Minibinder mutations against a Chitinophagaceae nuclear transport factor 2 family protein

Target sequence: MKFFFFIAMALTPFVHAVAQNKTSMELMTIQKRMEQYIAAVDAGDFKNAEKFLDNEFRVVLNNYNNSGTVASIGREQYLGMMETGKVGGNKRILSFLLIDIQDEAALVKLKLEGEKNVFINYYNLVKKNNEWLIVNDQPQISSKSASNQ

Starting binder sequence: MTRSILLPIDGNEDGDSLVDTLKRIIKRAGDNTTLIVPIPKEMVDENLREKFADLAKSLQDDADDGDGSFELFIVPVESNKINLTAALKQVEAA

Modelled complex:
Amino acid sequence: MKFFFFIAMALTPFVHAVAQNKTSMELMTIQKRMEQYIAAVDAGDFKNAEKFLDNEFRVVLNNYNNSGTVASIGREQYLGMMETGKVGGNKRILSFLLIDIQDEAALVKLKLEGEKNVFINYYNLVKKNNEWLIVNDQPQISSKSASNQ
Amino acid sequence: MTRSILLPIDGNEDGDSLVDTLKRIIKRAGDNTTLIVPIPKEMVDENLREKFADLAKSLQDDADDGDGSFELFIVPVESNKINLTAALKQVEAA
Repeated sequence: MKFFFFIAMALTPFVHAVAQNKTSMELMTIQKRMEQYIAAVDAGDFKNAEKFLDNEFRVVLNNYNNSGTVASIGREQYLGMMETGKVGGNKRILSFLLIDIQDEAALVKLKLEGEKNVFINYYNLVKKNNEWLIVNDQPQISSKSASNQ
Repeated sequence: MTRSILLPIDGNEDGDSLVDTLKRIIKRAGDNTTLIVPIPKEMVDENLREKFADLAKSLQDDADDGDGSFELFIVPVESNKINLTAALKQVEAA
């Protein structure tokens, strides 16, 4: 077995001299795709947003509209909501909390900080035809105006 | 066959808690795993650097009976959003 321990300590980035390029390429690809996707969603740009979505894409919402139930919104309905302004029209500050890639499957956890709400979004992706596509979006939404005490 | 994990650290976490978390991830990670941990430069003091060095030694000592490879990159960065791109480019360039 081989263990490679590469630590970028102190102020010098010398650890990159021994890193594995293949691993960072997939992470960077997913990072860039998520950034572009969220920018498109925030702009309500359904034509650009659809490029990132698998045909089987859905949004899974717990307690949708205070229903106490789990709802599923399919790809075409979600894109239609962008087109009609029900989704988008806000700028959100994106932070990556986790990217986890196993072969052709990936999990991405994002924090999206909007004006009124903070979203923790869980995404599942698959690699199909050498392209990473989003198959699932599960948001958890919290109000920002609550307890800063 | 391969697993790649990007785990960015925000500056609000305790250094001891971070090291314990990394130990648990490494222990439970599968074969052929790469873990990249961008961390704010402001969080990395002399004490945390020593803890990372101890972690690296511990992982090396435990390497006798593994069935694959594990790579750990702790990458000091200027800010979480901008530095993630820079951190990944630095790992890619190597």

The site on this nuclear transport factor 2 family protein combined exposed strand edges with a helix face. The 94-residue binder paired its first strand with the target backbone at Ile99 and Ile101, and its third strand with target Lys2 and Phe4. Binder Arg3 formed a salt bridge with target Asp100, while binder Leu6, Ile36 and Leu88 gathered around Leu27 on the target helix.

All structures and binding effects here were computed, and none of the binders was made or assayed. Each design was built on and compared with the baseline, the best binder up to that point.

1. T2S was predicted to leave binding about the same. Binder Thr2 had hydrogen-bonded to target Gln102 and Asp103 through its backbone, and serine kept those bonds, which probably explained why the methyl group was dispensable. Binder Arg49 lost its contact with target Met9. The starting binder remained the baseline.

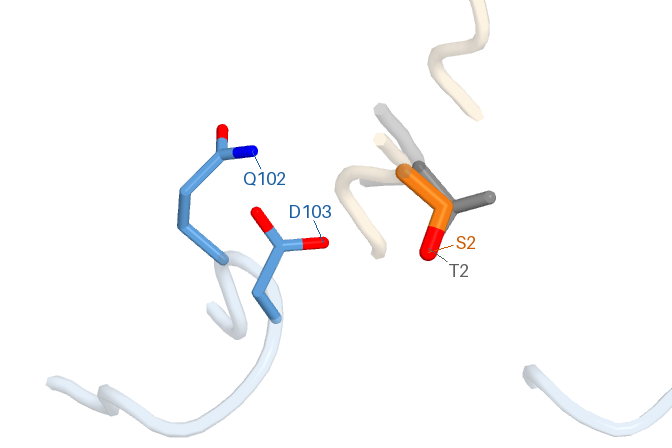
Binder T2S beside target Gln102 and Asp103, with the old side chain in gray, the new one in orange and target residues in blue. Only one of the repeated predictions is pictured each time, with dashes for its possible hydrogen bonds; the text goes by what most predictions agree on, which may be fewer bonds.

2. Together, M1R and I5N were predicted to impair binding severely and were discarded. The backbone of binder Met1 had bonded to target Asp103, and binder Ile5 had grazed target Leu27, Leu98, Ile99 and Asp100. The variant could not be placed reliably on the target. Asparagine is a poor strand former and may have disturbed the pairing strand, although the arginine could also have contributed.

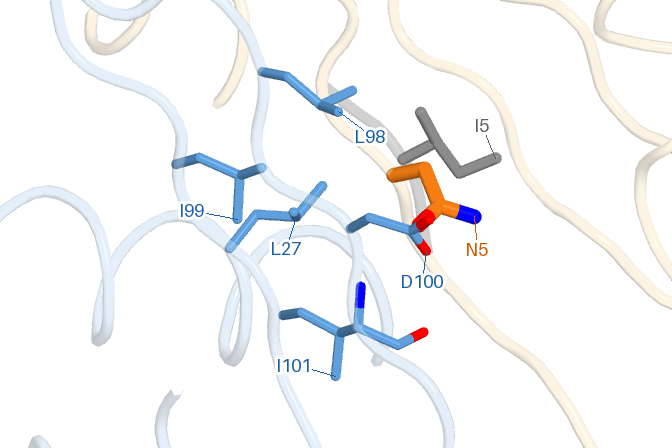
Binder I5N laid onto the earlier pose, with target Leu27, Leu98, Ile99, Asp100 and Ile101.

3. L7Q with L59M made little difference to predicted binding, and neither was kept. Binder Leu7 had only brushed target Leu97 and Leu98, whereas glutamine bonded to the Leu97 backbone and rested against Leu98. Binder Met59 lost leucine's faint contact with target Phe3. Elsewhere, binder Asp31 and Leu72 reached target Met1 and Phe5, but binder Ile36 left target Leu27, so gains and losses may have balanced.

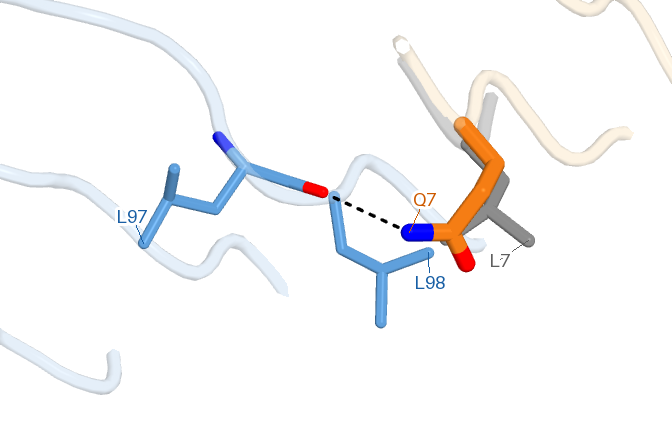
Binder L7Q with target Leu97 and Leu98.

4. For L88Y, in the binder's third helix, predicted binding was essentially unchanged. Tyrosine preserved leucine's packing against target Leu27 and Met28, and added packing and a hydrogen bond with Gln31. Binder Thr85 lost its own bond to that glutamine, suggesting an exchange of partners with no net benefit, and binder Arg49 left target Met9. Leucine was retained.

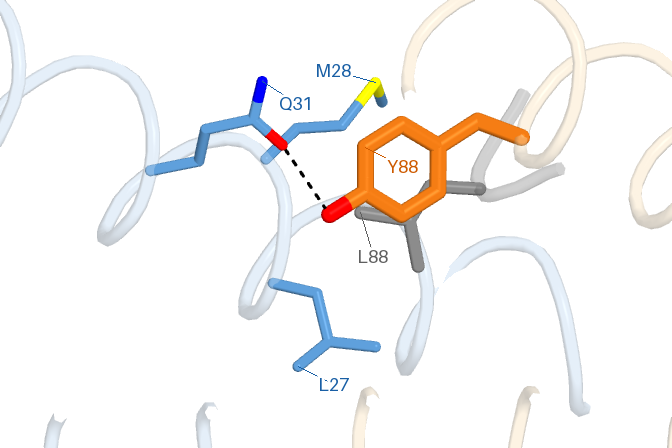
Binder L88Y with target Leu27, Met28 and Gln31.

5. Combining L59I and S69E was predicted neither to improve nor to impair binding. Binder Ile59 settled against target Phe3, which leucine had only skimmed, and binder Glu71 gained a hydrogen bond to target His16. Binder Glu69 made less contact with target Lys2 than serine had, forming no salt bridge despite the opposite charges. The baseline stood.

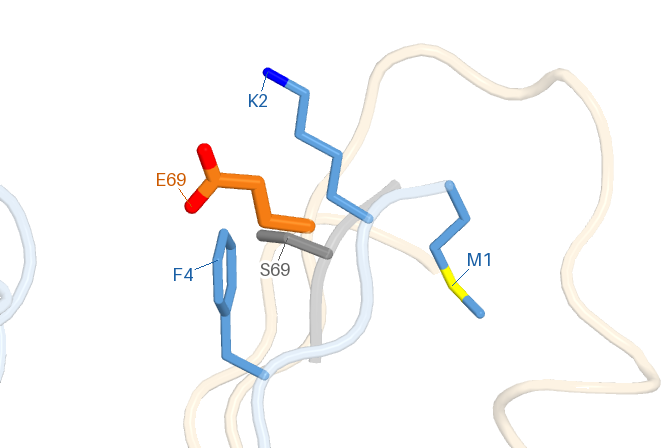
Binder S69E with target Met1, Lys2 and Phe4.

6. N80M plus A94K left predicted binding close to the baseline and was set aside. Neither asparagine nor methionine at binder loop position 80 engaged the target consistently. At the binder's C-terminus, alanine's contact with target His16 gave way to lysine's glancing contacts with Ala17 and Asn21.

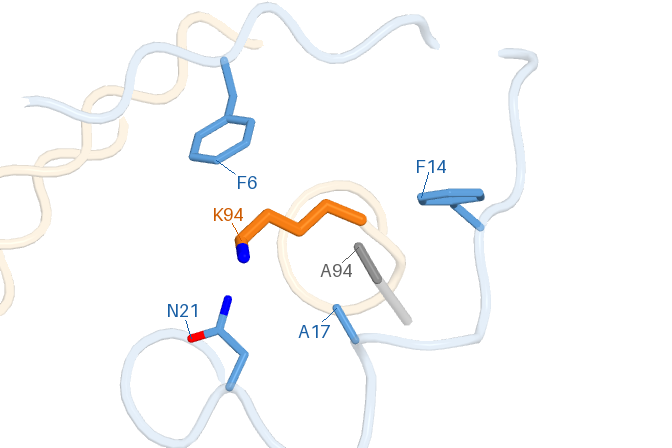
Binder A94K with target Phe6, Phe14, Ala17 and Asn21, the old binder laid onto the new pose.

7. I5T and Q60E had no appreciable joint effect on predicted binding, so the baseline was unchanged. Binder Thr5 lay against target Asp100 and hydrogen-bonded to it, where isoleucine had made only light contact. Binder Glu60 lost a marginal contact with target Phe3, and binder Ile36 left target Leu27. Threonine shares isoleucine's strand-favoring beta branch, which may explain why this polar residue was tolerated.

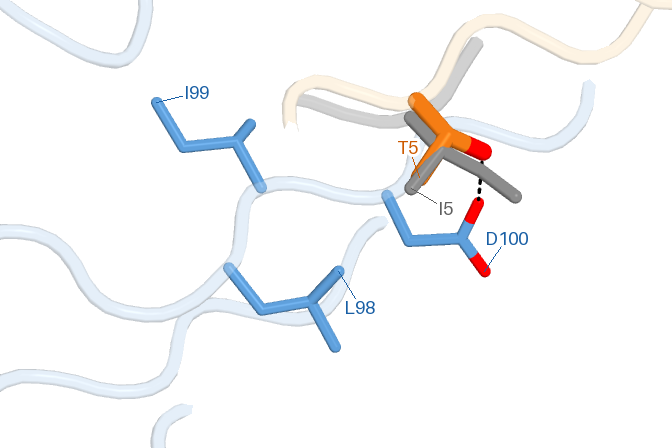
Binder I5T with target Leu98, Ile99 and Asp100.

8. M1S with K89E was predicted to improve binding, and this design became the baseline. Binder Met1 had offered only its backbone to target Asp103, whereas the small, hydroxyl-bearing Ser1 hydrogen-bonded to Gln102 and Asp103. Binder position 89 just grazed target Met28 with either charge. Elsewhere, binder Leu72 met target Phe5, binder Ile74 paired backbones with target Phe6, and binder Ala94 leaned on that same residue. The serine bonds were a plausible cause, but the mutations were not examined separately.

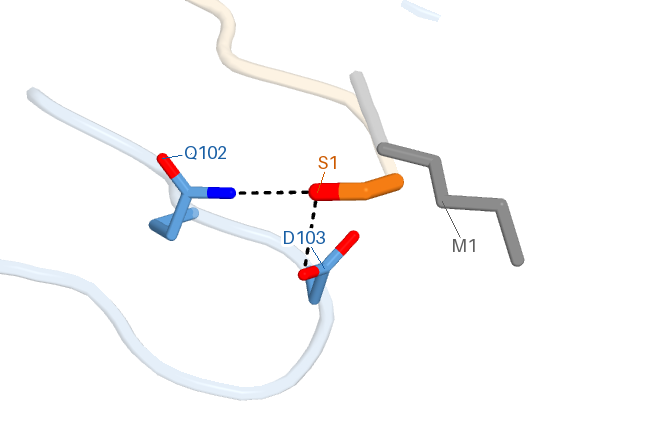
Binder M1S with target Gln102 and Asp103.

9. With D67K, predicted binding stayed level, and the mutation was dropped. This binder loop position had no lasting target contact with either charge. The pose nevertheless shifted: binder Phe73 met target Gln20, binder Phe70 lost its packing with target Phe3 and its backbone bond to Phe4, and binder Glu71 also left target Phe4.

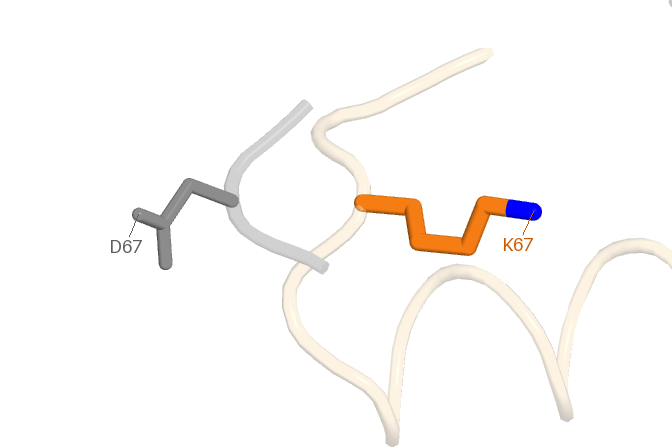
Binder D67K, the old binder laid onto the new pose, with no target residue close enough to draw.

10. The pair L59Q and D67Y was predicted to bind much like the baseline and was not adopted. Glutamine gave up binder Leu59's packing against target Phe3, while binder Tyr67, like aspartate, found no regular partner. The binder shifted, bringing its Phe73 against target Gln20. Since methionine, isoleucine and glutamine had all appeared in neutral designs, packing from position 59 seemed optional.

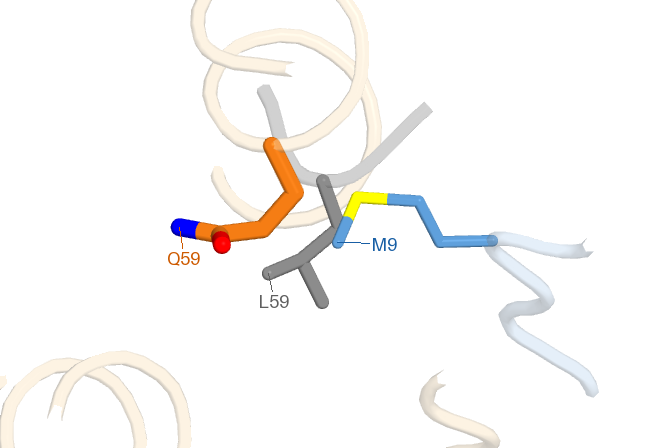
Binder L59Q with target Met9, the old binder laid onto the new pose.

11. Q60E together with L84I was predicted to improve binding, and both entered the baseline. Binder Glu60 lost glutamine's contact with target Phe3. In the binder's third helix, Leu84 had rested on target Phe96, whereas Ile84 rested on Gln31. Isoleucine's different branching may have fitted the target helix better. Q60E had also appeared in neutral design 7, but with another partner and baseline, so the gain could not be assigned to L84I alone.

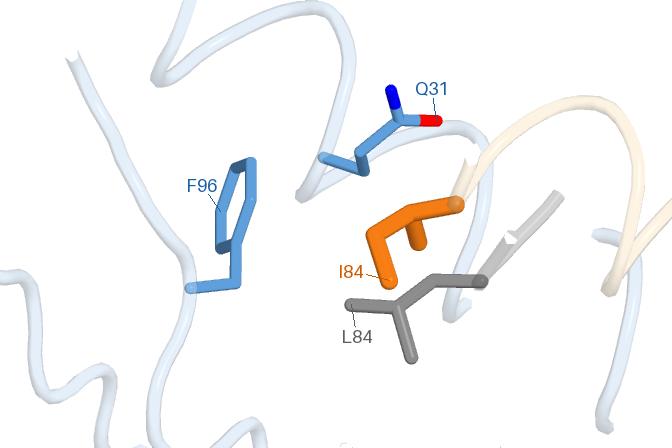
Binder L84I with target Gln31 and Phe96.

12. R3Q and I5E were predicted to impair binding greatly as a pair and were rejected. No dependable model of the complex emerged. Glutamine removed the charge behind binder Arg3's salt bridge to target Asp100, and glutamate put a negative charge where binder Ile5 had brushed the same aspartate. Lost attraction, added repulsion or a weakened strand could each have contributed.

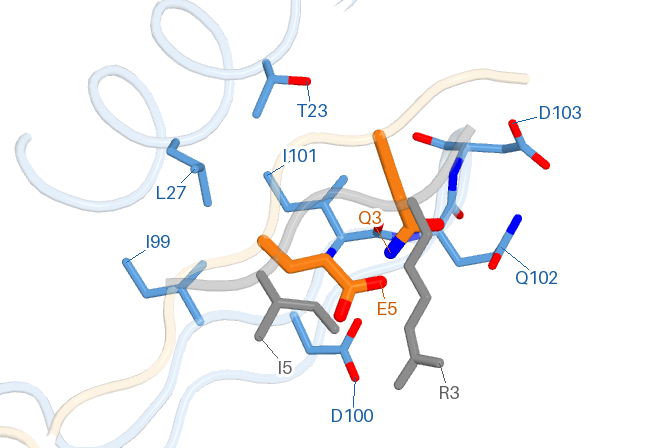
Binder I5E and R3Q laid onto the earlier pose, with target Thr23, Leu27, Ile99, Asp100, Ile101, Gln102 and Asp103.

13. On its own, I36P was predicted to impair binding sharply. Ile36, in the binder's second strand, had packed against target Leu27, and the variant had no trustworthy bound arrangement. That contact had disappeared without evident cost in designs 3 and 7, so damage to the binder's sheet was the likelier cause: proline lacks a backbone amide hydrogen and restricts strand geometry. Isoleucine stayed.

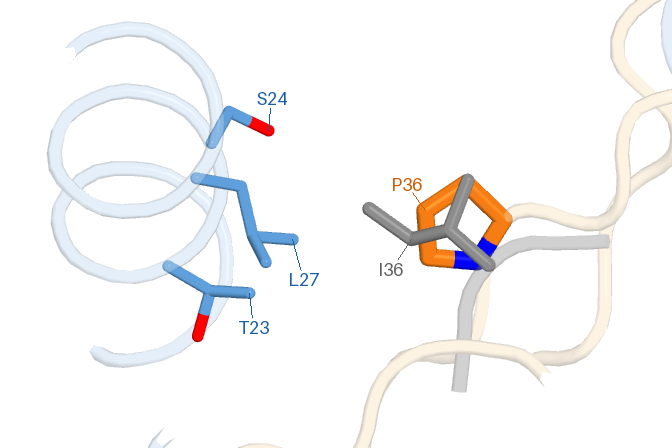
Binder I36P laid onto the earlier pose, with target Thr23, Ser24 and Leu27.

14. V77S was predicted to improve binding and was carried into the baseline. Neither valine nor serine at this position in the binder's third strand made sustained contact with the target. Binder Thr85 gained a hydrogen bond to target Lys32, suggesting an indirect effect, but the contacts did not explain how it arose.

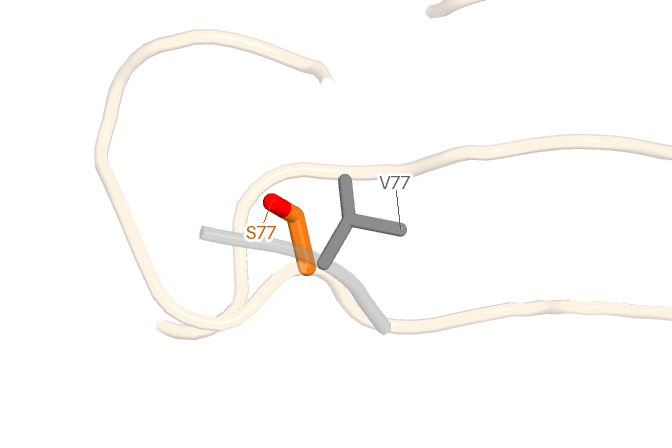
Binder V77S, the old binder laid onto the new pose, with no target residue near enough to show.

15. After F52L, predicted binding was about as before, and the baseline held. Phe52, in the binder's second helix, had lightly touched target Ile7, and the smaller leucine lightly touched target Phe5 instead. The aromatic ring apparently added little at this fringe of the interface.

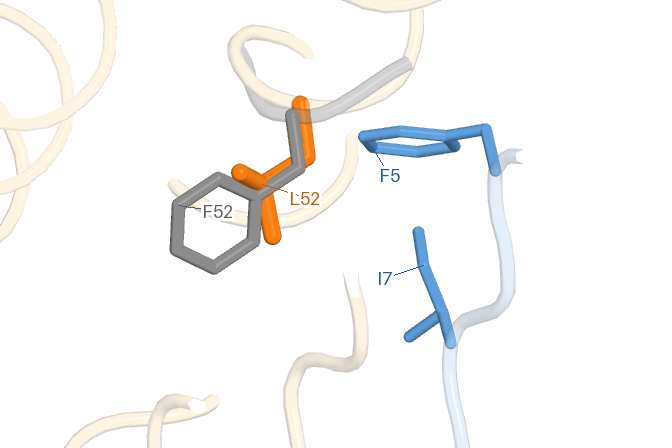
Binder F52L with target Phe5 and Ile7.

16. Introducing L6K with A94V was predicted to impair binding heavily, and neither was retained. Binder Leu6 had packed against target Leu27 and Ile99 while pairing backbones with Ile99, whereas binder Ala94 had no stable contact in this baseline. The variant's position on the target was uncertain. A charged lysine in that hydrophobic patch was the more probable cause, though it was not isolated.

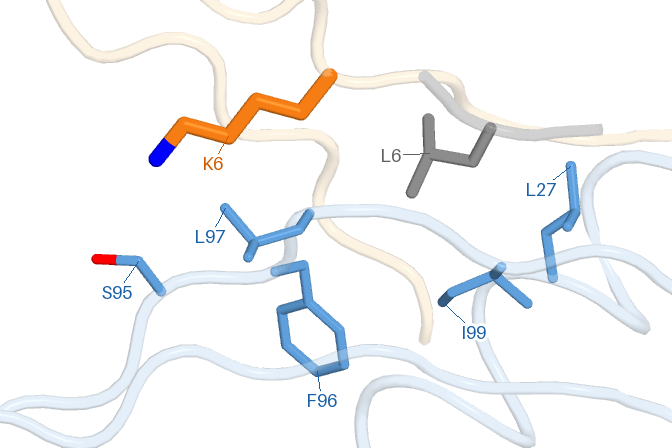
Binder L6K laid onto the earlier pose, with target Leu27, Ser95, Phe96, Leu97 and Ile99.

17. T2S, repeated on the current baseline, again produced no meaningful change in predicted binding and was left out. Binder Ser2 preserved threonine's backbone hydrogen bonds to target Gln102 and Asp103, consistent with a position that worked through its main chain.

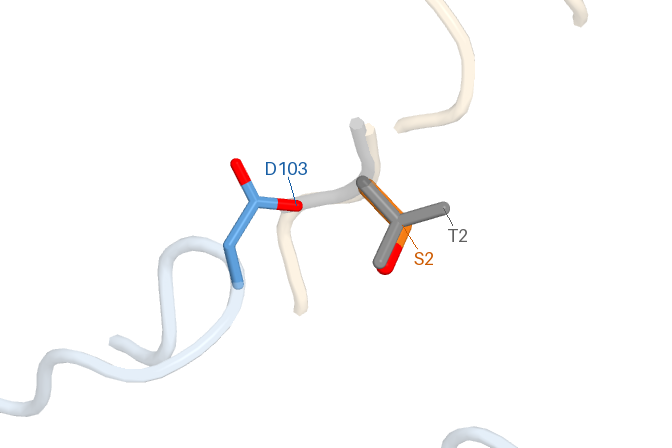
Binder T2S with target Asp103.

The best binder overall was design 14, which carried M1S, Q60E, V77S, L84I and K89E. It was predicted to bind far better than the starting binder, and its interface was modelled with confidence.

Final binder sequence: STRSILLPIDGNEDGDSLVDTLKRIIKRAGDNTTLIVPIPKEMVDENLREKFADLAKSLEDDADDGDGSFELFIVPSESNKINITAALEQVEAA

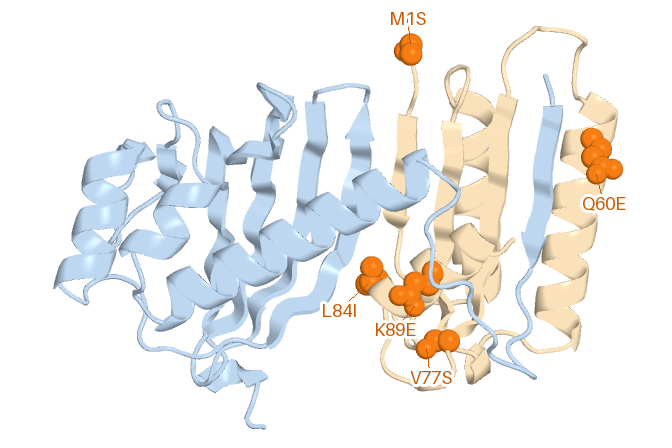
The final complex, with the target in pale blue, the binder in pale orange and side chains that differ from the start as orange spheres.

The predictions favored a binder that paired with both target strand edges and covered the neighboring helix. On one edge, binder Thr2, Ser4 and Leu6 made backbone bonds to target Asp103, Ile101 and Ile99. Along the other, binder Gly66, Phe70 and Leu72 bonded to target Met1, Phe4 and Phe6, while the nonpolar binder residues Ala63, Ala56 and Ile74 met target Phe3, Phe5 and Ile7.

The favored side chains were hydrophobic at binder position 6, against target Leu27 and Ile99, and positively charged at position 3, opposite target Asp100, although the evidence for both came from paired mutations. Binder position 88 accepted leucine or tyrosine over target Leu27 and Met28, and position 5 accepted beta-branched isoleucine or threonine. The predicted gains came with a small polar binder Ser1 beside target Gln102 and Asp103, binder Ile84 against target Gln31, and binder Ser77 away from the interface, with binder Thr85 hydrogen-bonding to target Gln31 and Lys32.

The predictions argued against proline at binder position 36 and, less directly, against lysine at 6, asparagine or glutamate at 5, and loss of Arg3. They also gave little reward for a new hydrogen bond when existing contacts were lost alongside it.